Designing a minibinder against SigS

A lone tyrosine lies among aliphatic, polar and charged side chains on one surface of our target, the bacterial RNA polymerase sigma factor SigS. What should a binder offer such a surface?

Target sequence: MIINEQKYIDNIADKGVRNRKDLDVFFNQYYAVFVSFACRYCLNEEEARDIVQDVFVSFWEQRMNFTSILTIKAFFYRSISNRILNYLRHEEVKSRYAESQLKKIQSEEFIQESVIREEVSCMIHKKIKELTPREQEVILLSLQNKSNQEIADLLSLSVPTVKTHKMHAYARLRAELEELRFLLLIL

Starting minibinder: PSKEELLEEYFEKAVKVVDKGGMPLQSEEQYEDFRKDFRDDFEEAIEAYKKEHGKEELSEEDYRKVLWRDALQPVMILVEIYIYQFSN

Structure prediction before any mutation:
Amino acid sequence: MIINEQKYIDNIADKGVRNRKDLDVFFNQYYAVFVSFACRYCLNEEEARDIVQDVFVSFWEQRMNFTSILTIKAFFYRSISNRILNYLRHEEVKSRYAESQLKKIQSEEFIQESVIREEVSCMIHKKIKELTPREQEVILLSLQNKSNQEIADLLSLSVPTVKTHKMHAYARLRAELEELRFLLLIL
Amino acid sequence: PSKEELLEEYFEKAVKVVDKGGMPLQSEEQYEDFRKDFRDDFEEAIEAYKKEHGKEELSEEDYRKVLWRDALQPVMILVEIYIYQFSN
């Protein structure tokens, strides 16, 4: 997350989206996030983009009903989920995974969990930006389920060096772990 | 509980964390590599802990501290990064 974009999002948090400039800031920050969310359930990316764009239009028409970033995010996730469910139904596509996940989005508990997770993720993202480029490469490969040996081979490093990079990265991120522990263990 | 029993307990937690986080282990090879890396991290951390605290033998509490801090926490952090990078 870029510091300047976070500042603009903080400004929107107190008053919502009131004008075209506010909308442009919110769009630039969240469009890709909402499309990425929709892509998990749509048959292709173009359909995911169309759904998200339709929700932005609907939000703009109703924007005065929303006075906080939390309620705006809730509107988007609910509206996108509803449109995806309708899309899947009209395409006669059945997915127990998709239906289960999208039904969870309708609950108030999901909205609170999503807001808390976004805040934790923003803090972790900031800390990731403080890592050296080499440390970031090691973390990226770990996200692909690469073993320490595979990472070492890909980056032409020794396994001890890979482990050292991981230890430095995790030490920087450790402070956020307590919040993640409660969230993940409860699940 | 023995050292090996504690390691297995925490490894099972690590597998659950990875699975619930949407980072599926897609093969027996990935699963065994994950187990090997988890064990290696734990064993190295145990030796470092012994040296740091001047201990030759560790209590159950000592093993749980090392398993939590140096083996399981890194998995939890990685899963949160994954969720953020691939869900957002």

Every structure and outcome here comes from computation, and none from an experiment. The binder has 88 residues, so all residues numbered above that belong to the target. Each variant is compared with the parent sequence, the best design so far.

1. Does Q73Y+E80V+Y84Q increase binding, decrease it or leave it unchanged? All three positions lie in binder helix 3. The start has no reliable placement on the target, so their contacts are unknown. Result: Predicted binding is unchanged, and the parent sequence stays. The variant cannot be placed reliably either, which leaves no contacts to interpret.

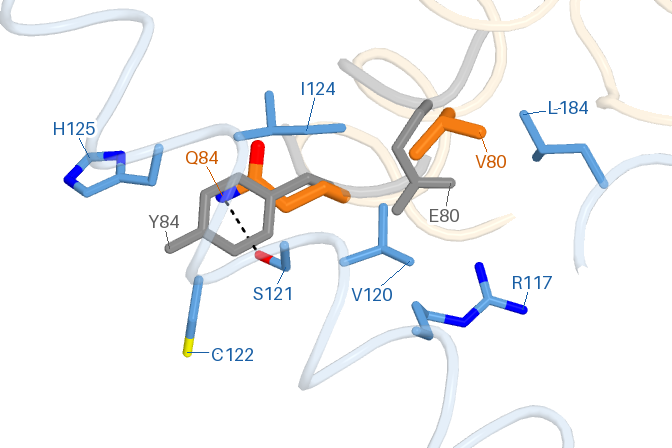
E80V and Y84Q are shown near target R117, S121 and I124, with old side chains gray, new ones orange and target residues blue. These views use one predicted model apiece and draw its polar contacts as dashes; the text goes by what most predictions agree on, which may be fewer bonds.

2. Is the M23Q+N88V variant a stronger binder? Both replacements fall in binder loops whose contacts are likewise unknown. Result: No, it is predicted to bind about as well, and neither replacement is kept. Making one position more polar and the other more hydrophobic leaves the binding mode unresolved.

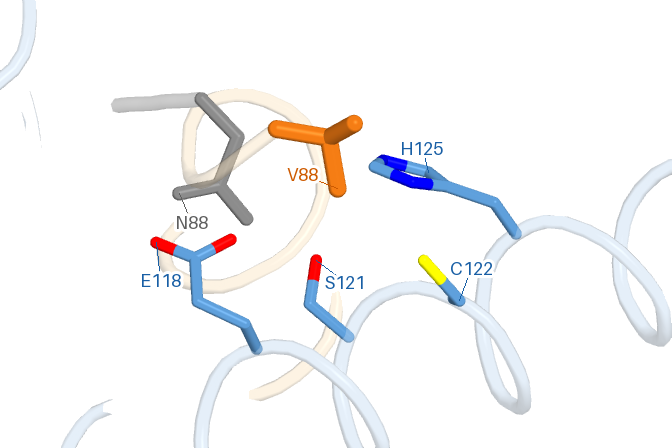
N88V is shown with target E118, S121, C122 and H125.

3. True or false: E29K+E44D strengthens binding. These helix 2 glutamates have no assignable partners; one reverses its charge and the other shortens by a carbon. Result: True, predicted binding improves, and this becomes the parent sequence. The binder now takes a definite position, with salt bridges from K29 to target E150 and from D44 to target K163. Complementary charges probably orient the helix, and the old E29 may have repelled E150, but neither replacement is tested alone.

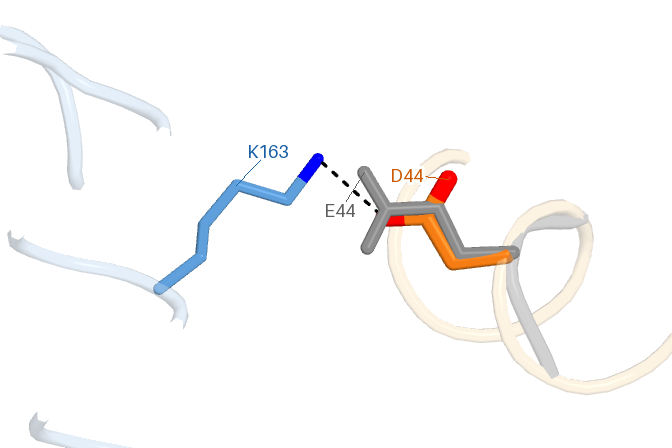
E44D is shown with target K163.

4. Could M23L+D37T cost the binder some of its grip? Loop residue M23 rests against target L143 and hydrogen-bonds through its backbone to N145. In helix 2, D37 lies against N148 and hydrogen-bonds to that residue's backbone. Result: Yes, the predicted grip loosens greatly, and the pair is dropped. No dependable placement remains. Branched leucine may fit less well than flexible methionine, or threonine may fail to reproduce the aspartate's hydrogen bond.

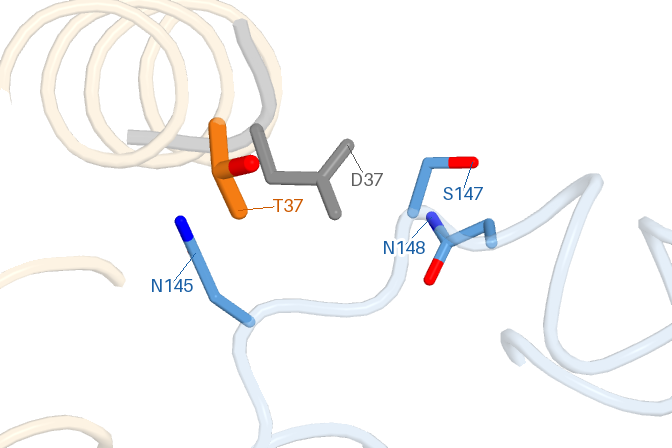
D37T is shown with target N145, S147 and N148.

5. How would you classify binding after R69N: increased, decreased or unchanged? R69, in helix 3, leans on target R174, bringing two positive charges together. Result: Unchanged in the prediction, so R69 stays. Asparagine only grazes R174 and R181. Relief from repulsion may offset lost packing, or this side chain may simply matter little.

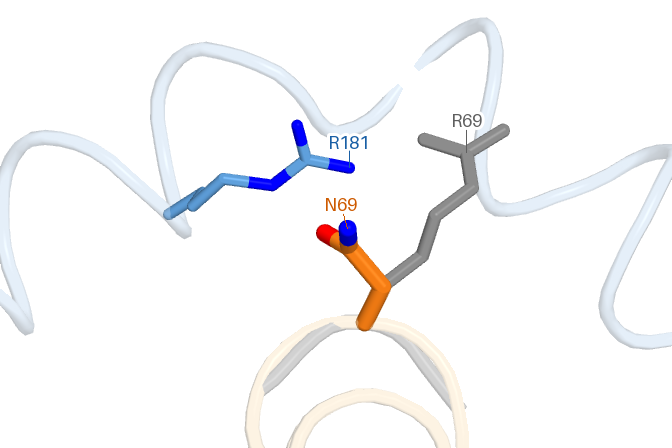
R69N is shown with target R181.

6. Does D33P make a stronger binder? D33, in helix 2, sits against target S147 and near the similarly negative E150. Result: No, it is predicted to be weaker and is set aside. The binder's position becomes uncertain. Proline lacks the backbone hydrogen that a helix needs, so distortion plausibly outweighs any benefit of removing the charge.

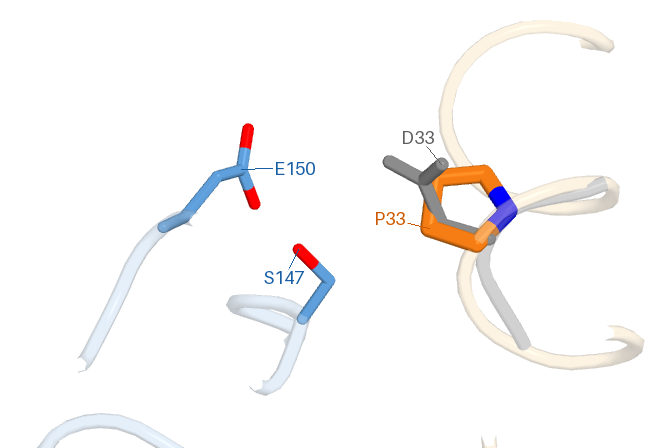
D33P is shown with target S147 and E150.

7. True or false: K29R+D70Y+E80P strengthens binding. K29 pairs with target E150. In helix 3, D70 just brushes R174, while E80 packs and forms a salt bridge with R117 and hydrogen-bonds to S121. Result: False; modelled binding gets weaker, and the parent sequence stands. The complex is too uncertain to assign contacts. Another proline within a helix is the natural suspect, although the other two replacements could contribute.

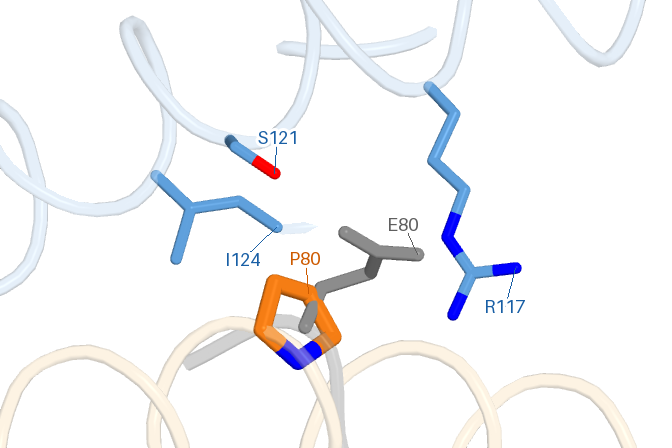
E80P is shown with target R117, S121 and I124.

8. Could R69K loosen the binder's grip? The replacement keeps a positive charge where arginine meets target R174. Result: No, the computed grip stays as before, and so does the parent sequence. Lysine preserves both the packing and the nearness of like charges, which is probably why little changes.

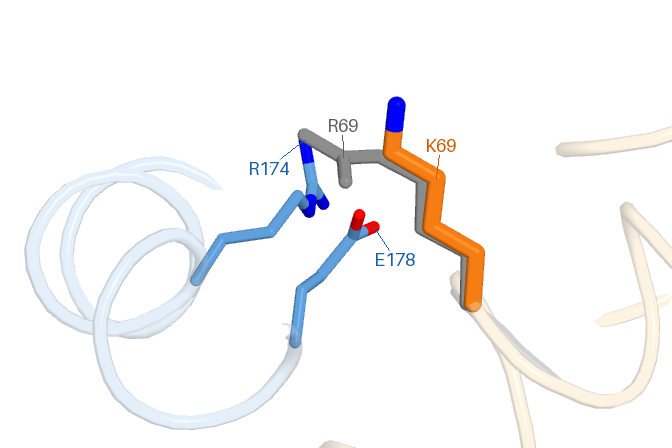
R69K is shown with target R174 and E178.

9. Is binding increased, decreased or unchanged by Q30E? This helix 2 glutamine makes only glancing contact with target Q144 and N145. Result: Predicted binding is unchanged, and Q30 is retained. Glutamate merely skims N145, suggesting that the position is too peripheral for the added charge to matter.

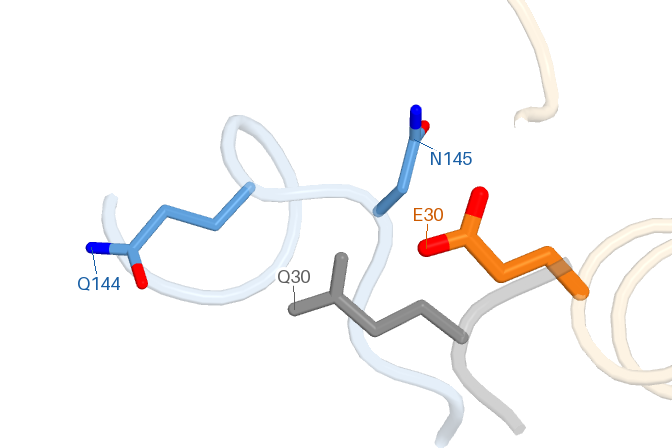
Q30E is shown with target Q144 and N145.

10. Is the V18K variant a stronger binder? V18, in helix 1, has no consistent contact with the target. Result: Yes, it is predicted to be far stronger, and it becomes the parent sequence. K18 hydrogen-bonds to target N145. Lysine's length and terminal amino group apparently let it engage a polar loop that short, nonpolar valine cannot.

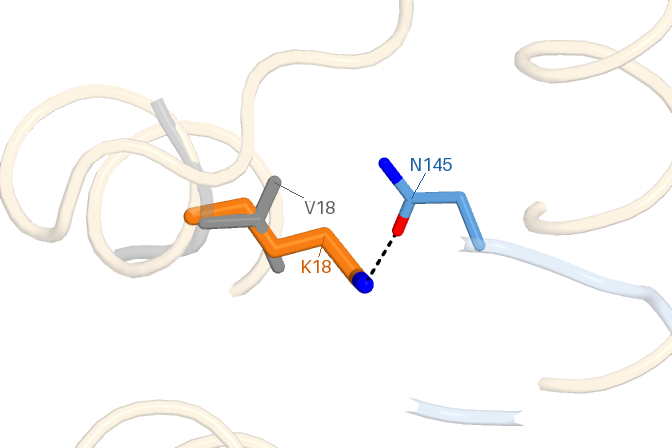
V18K is shown with target N145.

11. True or false: K18M strengthens binding. A similarly long but uncharged side chain replaces the lysine bonded to target N145. Result: False; predicted binding gets weaker, so K18 stays. Methionine hardly reaches N145, and the backbone hydrogen bonds from binder M23 and P24 to N145 also disappear. Length alone seems insufficient: the lysine's bond may help hold the neighboring binder loop in place.

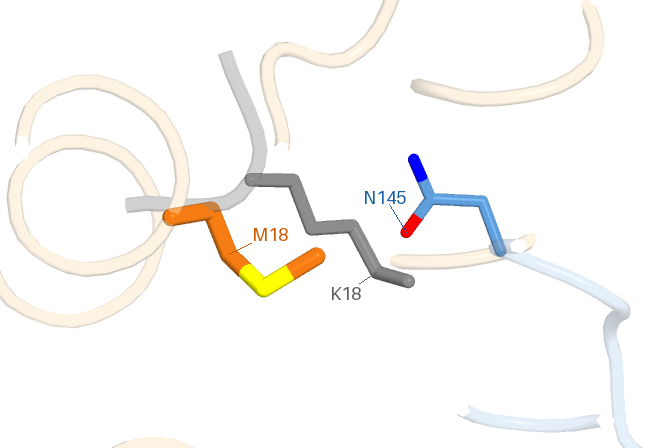
K18M is shown with target N145.

12. Could R69Y+Y84H cost the binder some grip? R69 lies against target R174 and now also bonds to it through its own backbone, while Y84 rests on S121 and H125. Result: No, the modelled grip is about the same, and the parent sequence is kept. Y69 retains the backbone bond, and H84 both contacts and hydrogen-bonds to S121. That new bond may compensate for the lost contact with H125.

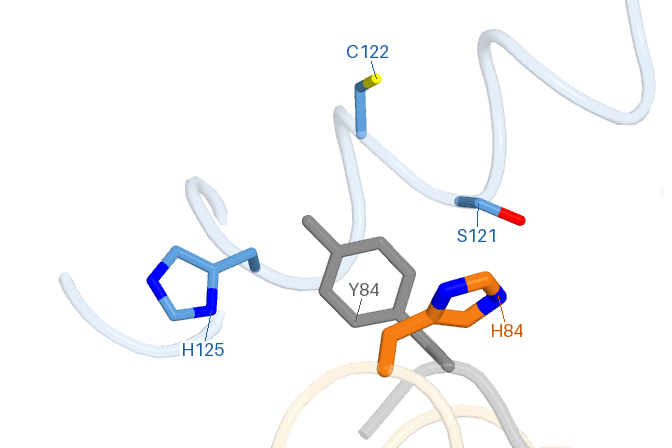
Y84H is shown with target S121, C122 and H125.

13. Does Q30T+Q73I+L78Q raise binding, lower it or leave it alone? Q30 grazes target Q144 and N145. In helix 3, Q73 lies along R174 and hydrogen-bonds to it, and L78 nestles against S142 and L143. Result: Predicted binding decreases, and the variant is discarded. T30 brushes N145, I73 keeps the packing but loses the bond, and Q78 hydrogen-bonds to the side chain and backbone of S142. These new bonds may not repay the loss of nonpolar contact with L143 or of the bond to R174, though the effects cannot be separated.

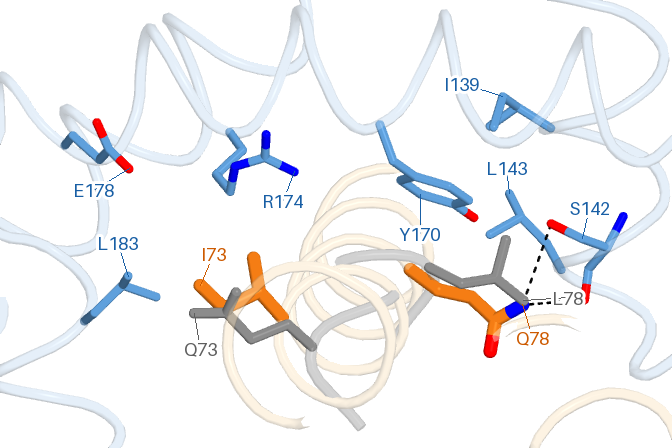
L78Q and Q73I are shown with target S142, L143, Y170 and R174.

14. Is Q30T+D37M+D41L a stronger binder? Along helix 2, Q30 lightly touches target Q144 and N145, D37 bonds to the backbone of N148, and D41 skims N148 and K163. Result: No, it is predicted to be far weaker and is not kept. The binder loses its definite placement. Both variants that replace D37 fare very poorly, which suggests that its hydrogen bond matters, but neither isolates it. Removing negative charge near K163 may also hurt.

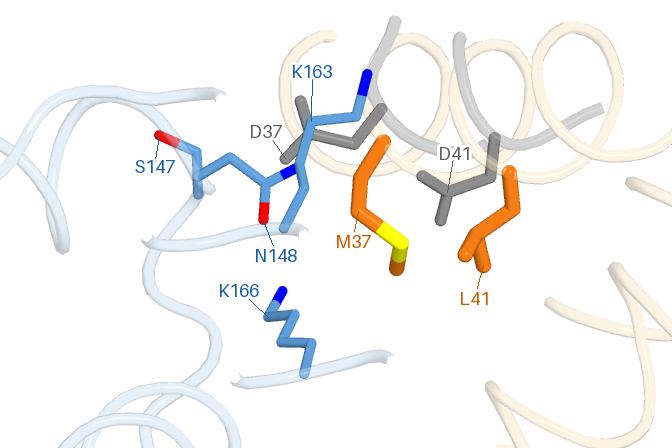
D37M and D41L are shown with target S147, N148, K163 and K166.

15. True or false: P24K+R69K+E80T strengthens binding. Loop residue P24 bonds through its backbone to target N145, R69 does the same to R174 while lying against it, and E80 forms a salt bridge with R117. Result: True, predicted binding improves, and all three are carried forward. K24 only grazes N145, K69 keeps the backbone bond, and T80 lightly touches I124 and L183. These local contacts do not explain the gain. However, the binder shifts, bringing its V17 against L187 and its Q85 against I124. That added packing may be responsible, though no single replacement can take the credit.

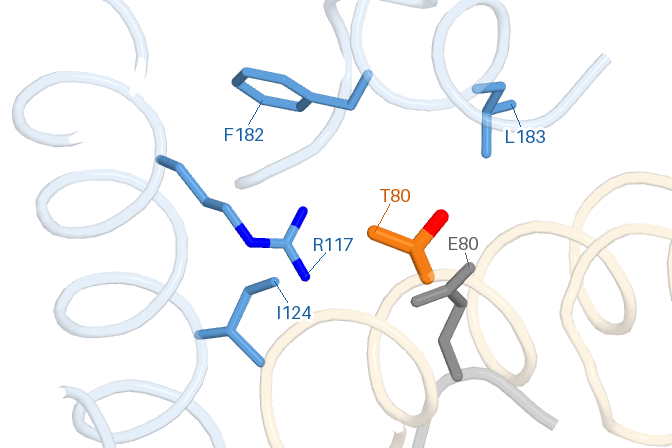
E80T is shown with target R117, I124, F182 and L183.

The best design overall is variant 15, which carries V18K+P24K+E29K+E44D+R69K+E80T. It has a confidently modelled interface and is predicted to bind far better than the start.

Final sequence: PSKEELLEEYFEKAVKVKDKGGMKLQSEKQYEDFRKDFRDDFEDAIEAYKKEHGKEELSEEDYRKVLWKDALQPVMILVTIYIYQFSN

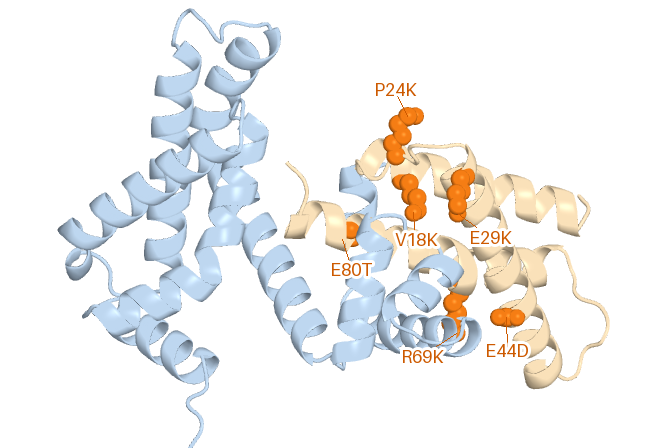
The final complex is shown with the target pale blue, the binder pale orange and side chains that differ from the start as orange spheres.

So what does this target want? At its polar loop, the predictions favor a long hydrogen-bond donor, lysine, at binder position 18 to reach N145. This is the clearest preference shown by single replacements. They also favor K29 opposite target E150 and D44 opposite K163, and keeping M23 against L143 and D37 at the backbone of N148, although that evidence comes from combined replacements.

Binder helix 3 supplies much of the modelled nonpolar contact: P74 and I77 meet target Y170, while L78, I81, Y82 and F86 gather around L143. Binder Q73 and Q85 add hydrogen bonds to R174 and S121, respectively, and position 84 accepts a tyrosine or histidine ring. Position 69 tolerates varied side chains, position 30 accepts glutamate, and the salt bridge at 80 appears dispensable. The predictions disfavor prolines at helical positions 33 and 80, valine or methionine at 18, and combinations that remove D37 or that make position 78 polar while taking the hydrogen bond from 73.